Designing a nanobody against an Aliikangiella acyl-CoA thioesterase

The target is an acyl-CoA thioesterase from Aliikangiella, or possibly one domain of it. The site lies mostly on beta strands and mixes hydrophobic and charged side chains.

Target sequence: MDAFNHINNTVYFRYFENARIEYFERTNINALMQKTKIGPILGETECKYLAPLTYPDKITVGAKVTEIKEKRFSQHYEVFSHKMNKVVAKGRGEIVYFNYADAQTCRIPDEILAAIDRLENQVAGER

Starting nanobody: QVQLQESGGGLVQAGGSLRLSCAASGNISSIDIMGWYRQAPGKEREFVAAISRSGSTLYADSVKGRFTISRDNAKNTVYLQMNSLKPEDTAVYYCASLDDDYWGQGTQVTVSS

Predicted structure:
Amino acid sequence: MDAFNHINNTVYFRYFENARIEYFERTNINALMQKTKIGPILGETECKYLAPLTYPDKITVGAKVTEIKEKRFSQHYEVFSHKMNKVVAKGRGEIVYFNYADAQTCRIPDEILAAIDRLENQVAGER
Amino acid sequence: QVQLQESGGGLVQAGGSLRLSCAASGNISSIDIMGWYRQAPGKEREFVAAISRSGSTLYADSVKGRFTISRDNAKNTVYLQMNSLKPEDTAVYYCASLDDDYWGQGTQVTVSS
Repeated sequence: MDAFNHINNTVYFRYFENARIEYFERTNINALMQKTKIGPILGETECKYLAPLTYPDKITVGAKVTEIKEKRFSQHYEVFSHKMNKVVAKGRGEIVYFNYADAQTCRIPDEILAAIDRLENQVAGER
Repeated sequence: QVQLQESGGGLVQAGGSLRLSCAASGNISSIDIMGWYRQAPGKEREFVAAISRSGSTLYADSVKGRFTISRDNAKNTVYLQMNSLKPEDTAVYYCASLDDDYWGQGTQVTVSS
């Protein structure tokens, strides 16, 4: 936290991380990782800062999958400030699938692809 | 499409340190996960460490606490700091792009007792 009510810019990556972890829970990525040792490793990330946050504020962080490839998928993140009533940051994360037992990248498991598809359709209906 | 160039290998006494470098060039926009593997004479190639573009790291158990992988994304270069070296660390060390299975030529590390 830098001087006097402004949130340090690095906190936006923590917000993205929290949204990513929740996404992984809802798609059973973490459960499958524990069972099989096949799971994600975070590749490239980006953040575009649109406006600074100030305390107090209520924020909402959204995550969605925007592109799926054989061994990776991309997520888009947004941080919405309820005090300012607008999106204050946008981000992107590249999720690379990895077999931790073999120490190699691998295909995204079909059950994870199905779970992502189900969650994305459910989330679209809820918005 | 990606070229990987290792450097920094050599001969060192047990307990010593070396720093390996791997410079990537060519079509590097797609390489998120870089790593190091090693192969000792008569043994299979084994994983040492990996690092993503975001800085997430993974280490083999045999090197945890002694080796540190890092990267400089502006220079497209990955480093392996090897401390407390043991004779068992003697091997050819290969840099790899784990995204697309690209490999460097290898650099020899020899740890004398």

Every structure and binding outcome here comes from computational prediction, not measurement. Numbering runs sequentially along each chain, without an antibody scheme. Each design makes swaps in the parent, the best nanobody so far.

1. The first design combines S52N, S54A, L58Y and L98I. Both serines hydrogen-bond to the target's backbone, L58 rests on target F98 and Y100, and L98 meets F98 and T105. The set is predicted to impair binding. No reliable pose emerges, so no single swap can be blamed.

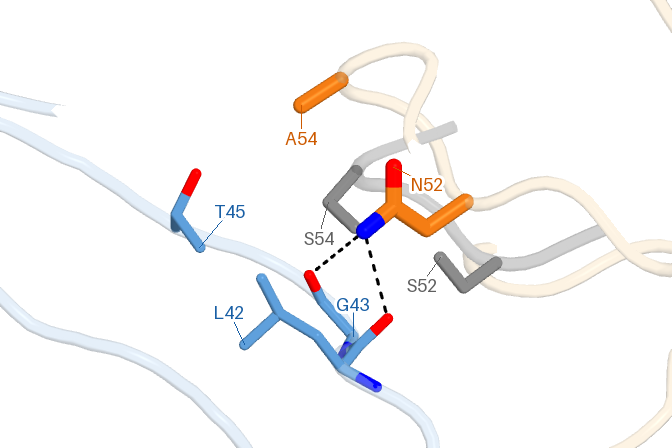
S54A and S52N near target L42, G43 and T45, with old side chains gray, new ones orange and target residues blue. Throughout, dashed lines are the polar contacts of just the one model drawn; the discussion ignores those that don't recur across predictions.

2. S54A alone removes a CDR2 hydroxyl that bonds to the backbone of target L42 and G43. This is predicted to improve binding, and the design becomes the parent. Alanine keeps the backbone-to-backbone bond with G43 and nestles against L42 and E44. Binder R53 gains its own backbone bond to G43, and binder S56 reaches target I41, suggesting the loop sits closer to the strand.

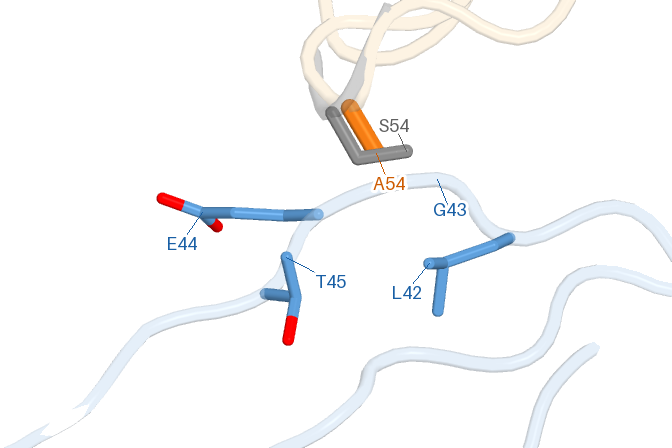
S54A beside target L42, G43, E44 and T45.

3. S56N changes the serine that now leans on target I41. Predicted binding is impaired. Asparagine only grazes I41 and L42, perhaps because a polar amide suits these hydrocarbon side chains poorly.

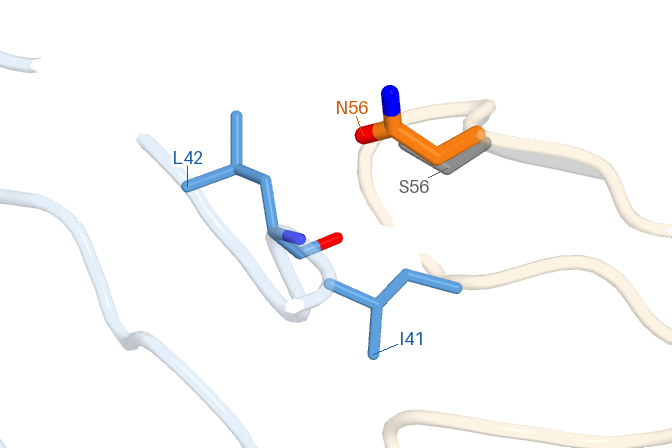
S56N with target I41 and L42.

4. S56F puts an aromatic ring at the same contact with target I41. The swap is predicted to improve binding and is kept. Phenylalanine touches both I41 and target Y100, probably covering hydrophobic surface that serine cannot span.

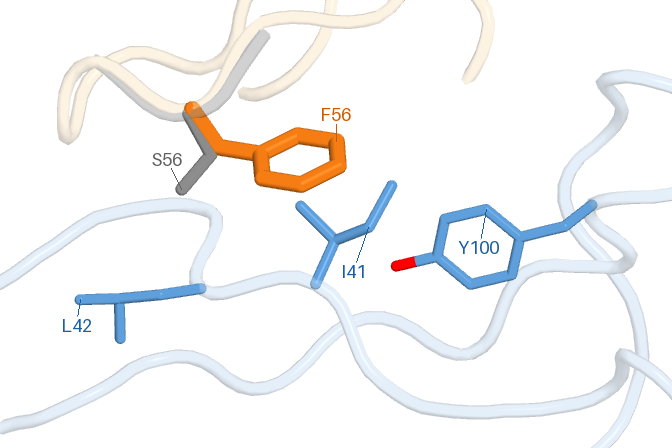
S56F with target I41, L42 and Y100.

5. D99N neutralizes a CDR3 aspartate that forms a salt bridge with target R72. It is predicted to impair binding. Asparagine merely brushes R72, V96 and T105, apparently offering little in exchange for the charge pair.

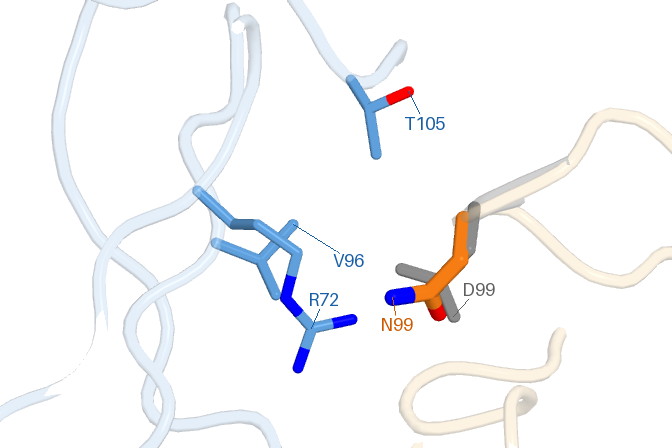
D99N near target R72, V96 and T105.

6. Here D99N joins S29R, S30L and D32Y in CDR1. Neither serine has a steady contact. D32 touches target G43 and, like D99, pairs with R72, but it also sits near the negative E44. Together the swaps are predicted to improve binding, and all four carry forward. Y32 spreads over target G43, E44, R72, E94 and V96, while R29, L30 and N99 touch little or nothing. Broader packing and relief of charge repulsion are plausible reasons, though no swap is isolated.

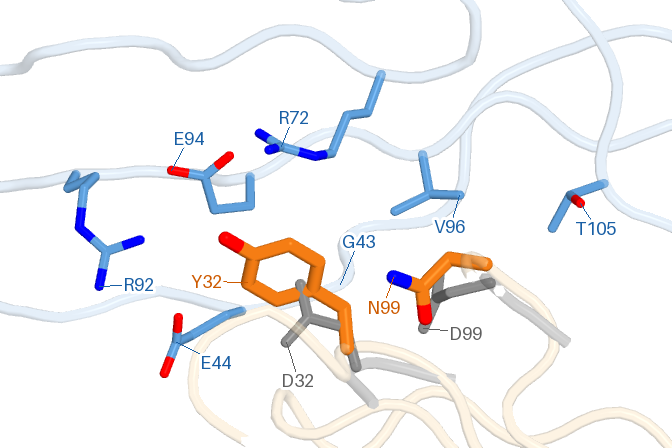
D32Y and D99N among target G43, E44, R72, R92, E94, V96 and T105.

7. Y32H, S52N, F56Y and L98I alter the tyrosine's broad patch and the contacts with target L42, I41 and F98, respectively. The combination is predicted to impair binding severely, and leaves no trustworthy pose. S52N and L98I also appear in design 1, making them suspects without separating their effects.

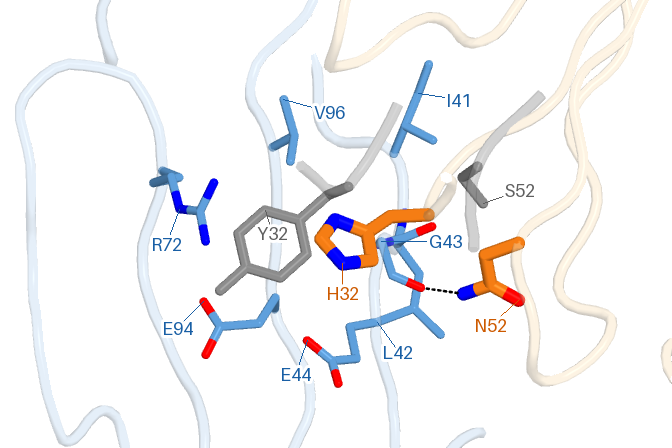
Y32H and S52N near target I41, L42, G43, E44, R72, E94 and V96.

8. T57I replaces a CDR2 threonine that has no steady target contact. Predicted binding is about the same, so the parent stays. Isoleucine makes no steady contact either, although binder N99 now settles against target V96.

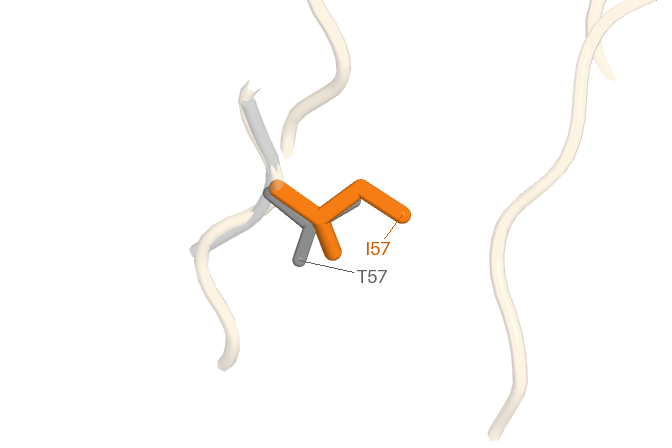
T57I, with no target residue close enough to draw.

9. S52I and R53Y change neighbours along the target's strand. S52 bonds to the L42 backbone, while R53 bonds to G43 and forms a salt bridge with E44. The pair is predicted to impair binding sharply. With no dependable pose, one can only infer that lost polar contacts or crowding could be responsible.

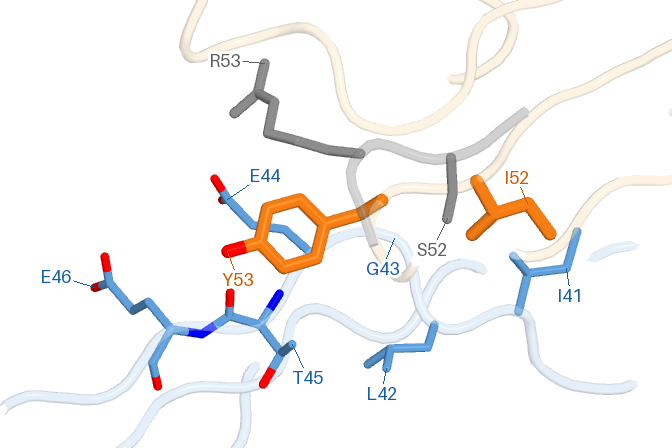
S52I and R53Y laid onto the parent's pose, near target I41 to E46.

10. T57I returns with D100E, and neither original residue steadily touches the target. This design is predicted to improve binding and becomes the parent. I57 still has no steady contact, and binder E100 just reaches target R72. Since T57I alone was neutral, the gain seems to need the longer acid, possibly through attraction to R72, but so faint a contact explains little.

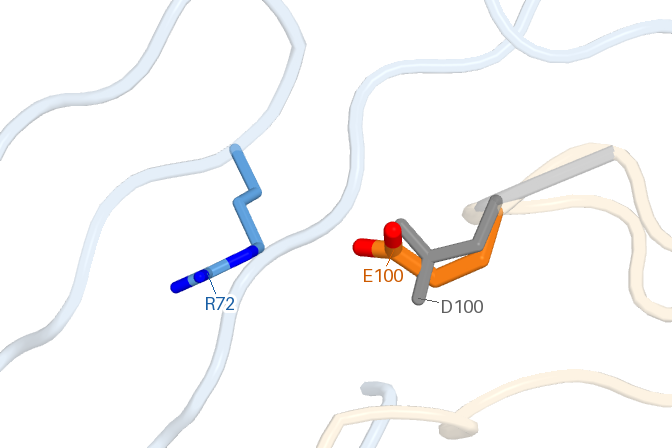
D100E near target R72.

11. L30Y enlarges a residue that only skims target R72. Binding is predicted to be essentially unchanged, and leucine stays. Tyrosine skims R72 too, suggesting a position at the rim of the interface.

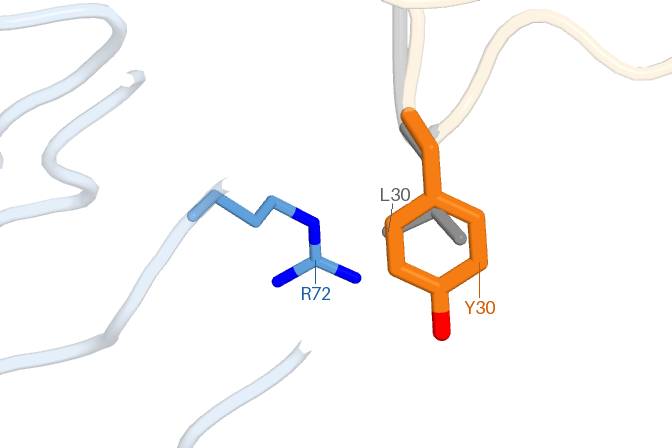
L30Y near target R72.

12. Y32I replaces the ring lying across target G43, E44, R72, E94 and V96. This is predicted to impair binding. Isoleucine retains only G43 and R72, so hydrophobicity alone seems insufficient without tyrosine's reach.

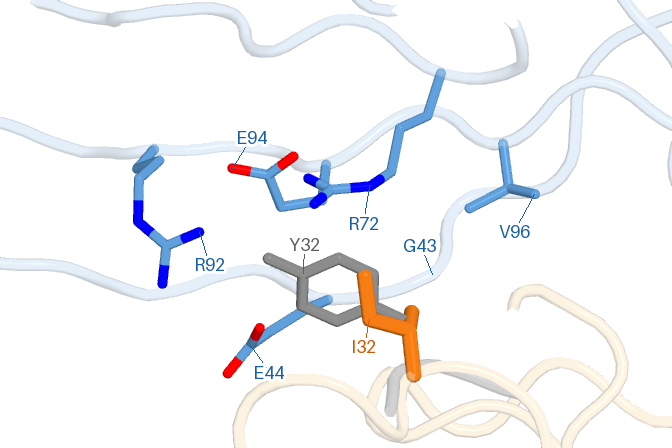
Y32I among target G43, E44, R72, R92, E94 and V96.

13. A54M and L98Y add bulk at two contacts: A54 against target L42, G43 and E44, and L98 against F98 and T105. The prediction is greatly impaired binding, without a credible pose. Either larger side chain might overfill its space.

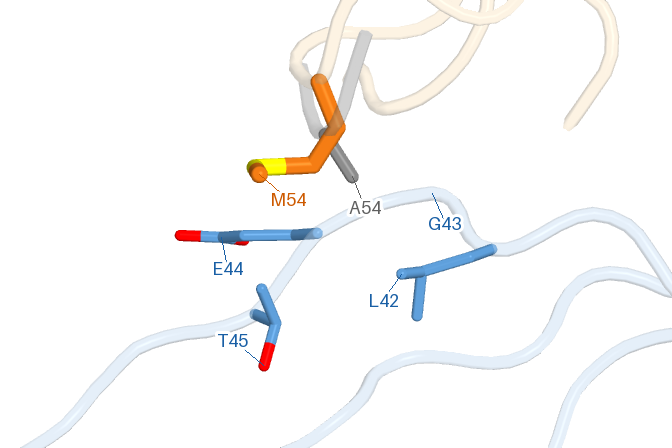
A54M beside target L42, G43, E44 and T45.

14. R53G removes the arginine paired with target E44, while N99P replaces the asparagine on target V96. Predicted binding holds about level, and the parent is retained. G53 keeps only the backbone bond to G43. P99 meets target K71, V96 and T105, and binder D101 gains a salt bridge to K71. Meanwhile binder Y32 loses E44, and L98 trades its F98 contact and T105 hydrogen bond for packing against T105. Gains and losses appear to cancel.

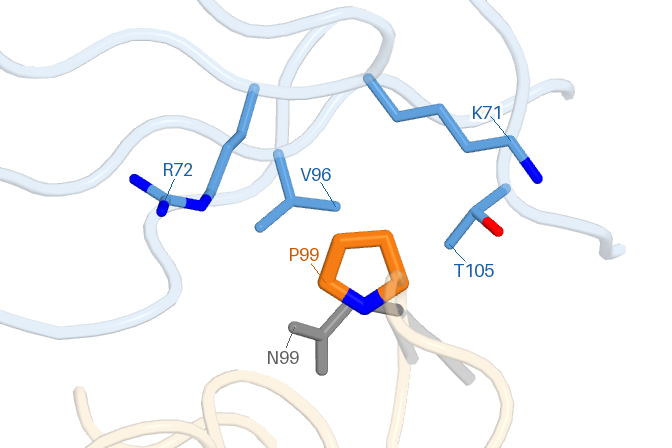
N99P near target K71, R72, V96 and T105.

15. R53G alone takes away the same side chain from target E44. It is predicted to impair binding. The backbone bond to G43 survives, which points to the lost salt bridge and packing, or to glycine's flexibility. It also suggests that N99P compensates in design 14.

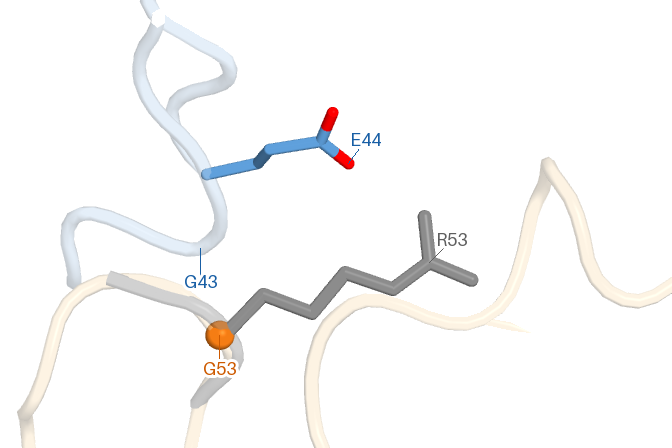
R53G beside target G43 and E44.

16. I33L reshapes a CDR1 side chain resting on target I41 and V96. Little change in binding is predicted, so isoleucine remains. Leucine keeps I41 and exchanges V96 for F98, apparently one hydrophobic contact for a comparable one.

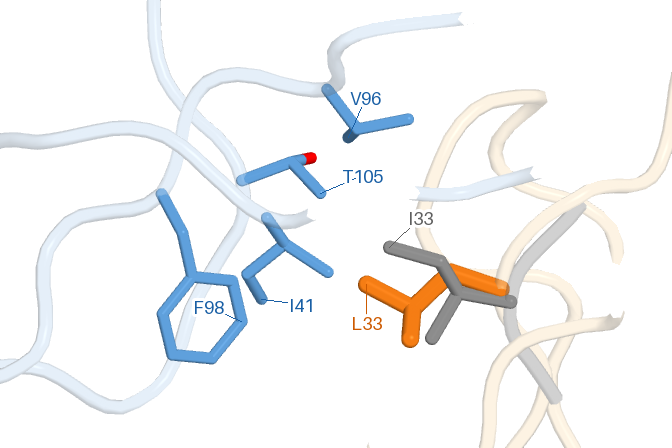
I33L among target I41, V96, F98 and T105.

17. Y32D and N99D restore the starting aspartates in place of tyrosine's wide footprint and asparagine's contact with target V96. The pair is predicted to impair binding. Both acids bridge to target R72, but D32 again lies near E44, and binder R53 loses its salt bridge there. Because aspartate at 99 is favored in design 5, position 32 is the likelier cause.

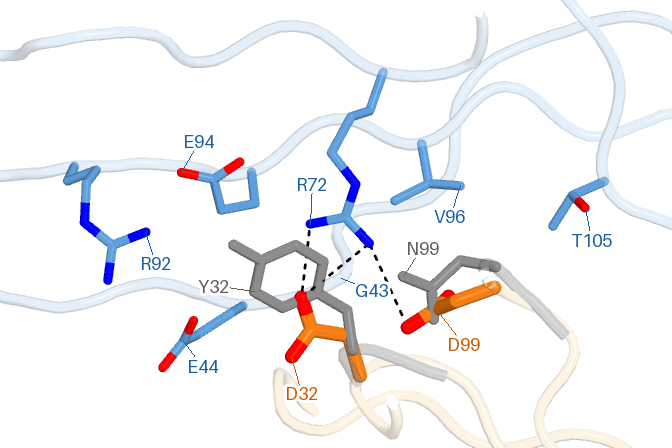
Y32D and N99D among target G43, E44, R72, R92, E94, V96 and T105.

18. Y32I, I33L, L98P and N99R change residues that together cover target G43, E44, R72, E94, I41, V96, F98 and T105. They are predicted to impair binding heavily. The nanobody adopts a different pose, with the new residues gathered around target I41, V96, F98, Y100 and A103. Losing tyrosine's footprint and L98's backbone bond may contribute, but the effects cannot be separated.

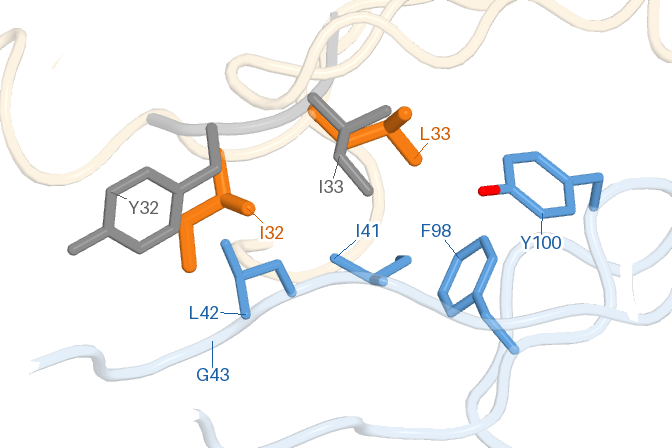
Y32I and I33L, with the old binder laid onto the new pose, near target I41, L42, G43, F98 and Y100.

The best overall is design 10, carrying S29R, S30L, D32Y, S54A, S56F, T57I, D99N and D100E. It has a confidently modelled interface and is predicted to bind far better than the start.

Final nanobody: QVQLQESGGGLVQAGGSLRLSCAASGNIRLIYIMGWYRQAPGKEREFVAAISRAGFILYADSVKGRFTISRDNAKNTVYLQMNSLKPEDTAVYYCASLNEDYWGQGTQVTVSS

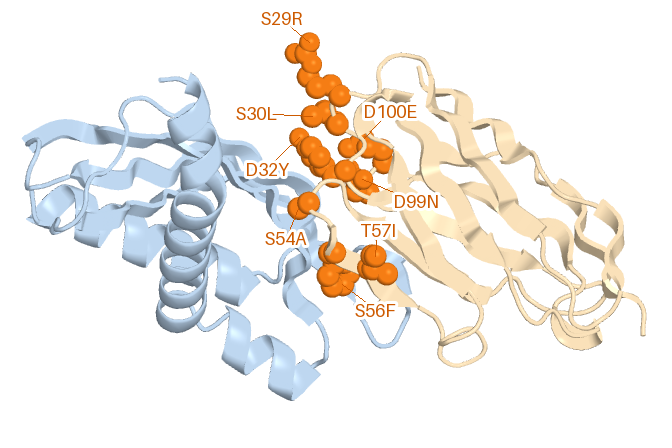
The final complex, with the target pale blue, the binder pale orange and side chains that differ from the start as orange spheres.

The predictions favor a binder whose CDR2 hydrogen-bonds to the target's backbone at L42 and G43, using serine at 52, arginine at 53 to pair with target E44, and a small alanine at 54. At binder position 32 they favor tyrosine, which spans the charged patch around target E44, R72 and E94.

The target's hydrophobic I41, V96, F98 and Y100 are best served by phenylalanine at binder 56 and isoleucine or leucine at 33. Binder L58 and L98 complete that cover, and framework Y37 and F47 meet target A103, though none of these four is varied alone. Glutamate at binder 100 may help, position 99 depends on context, and 30 and 57 tolerate the single swaps tried.

The predictions argue against an acid or isoleucine at 32, asparagine at 56, and removing R53 without compensation. Changes at 52 or 98 deserve caution too: every design containing one loses or shifts its pose, although always alongside other swaps.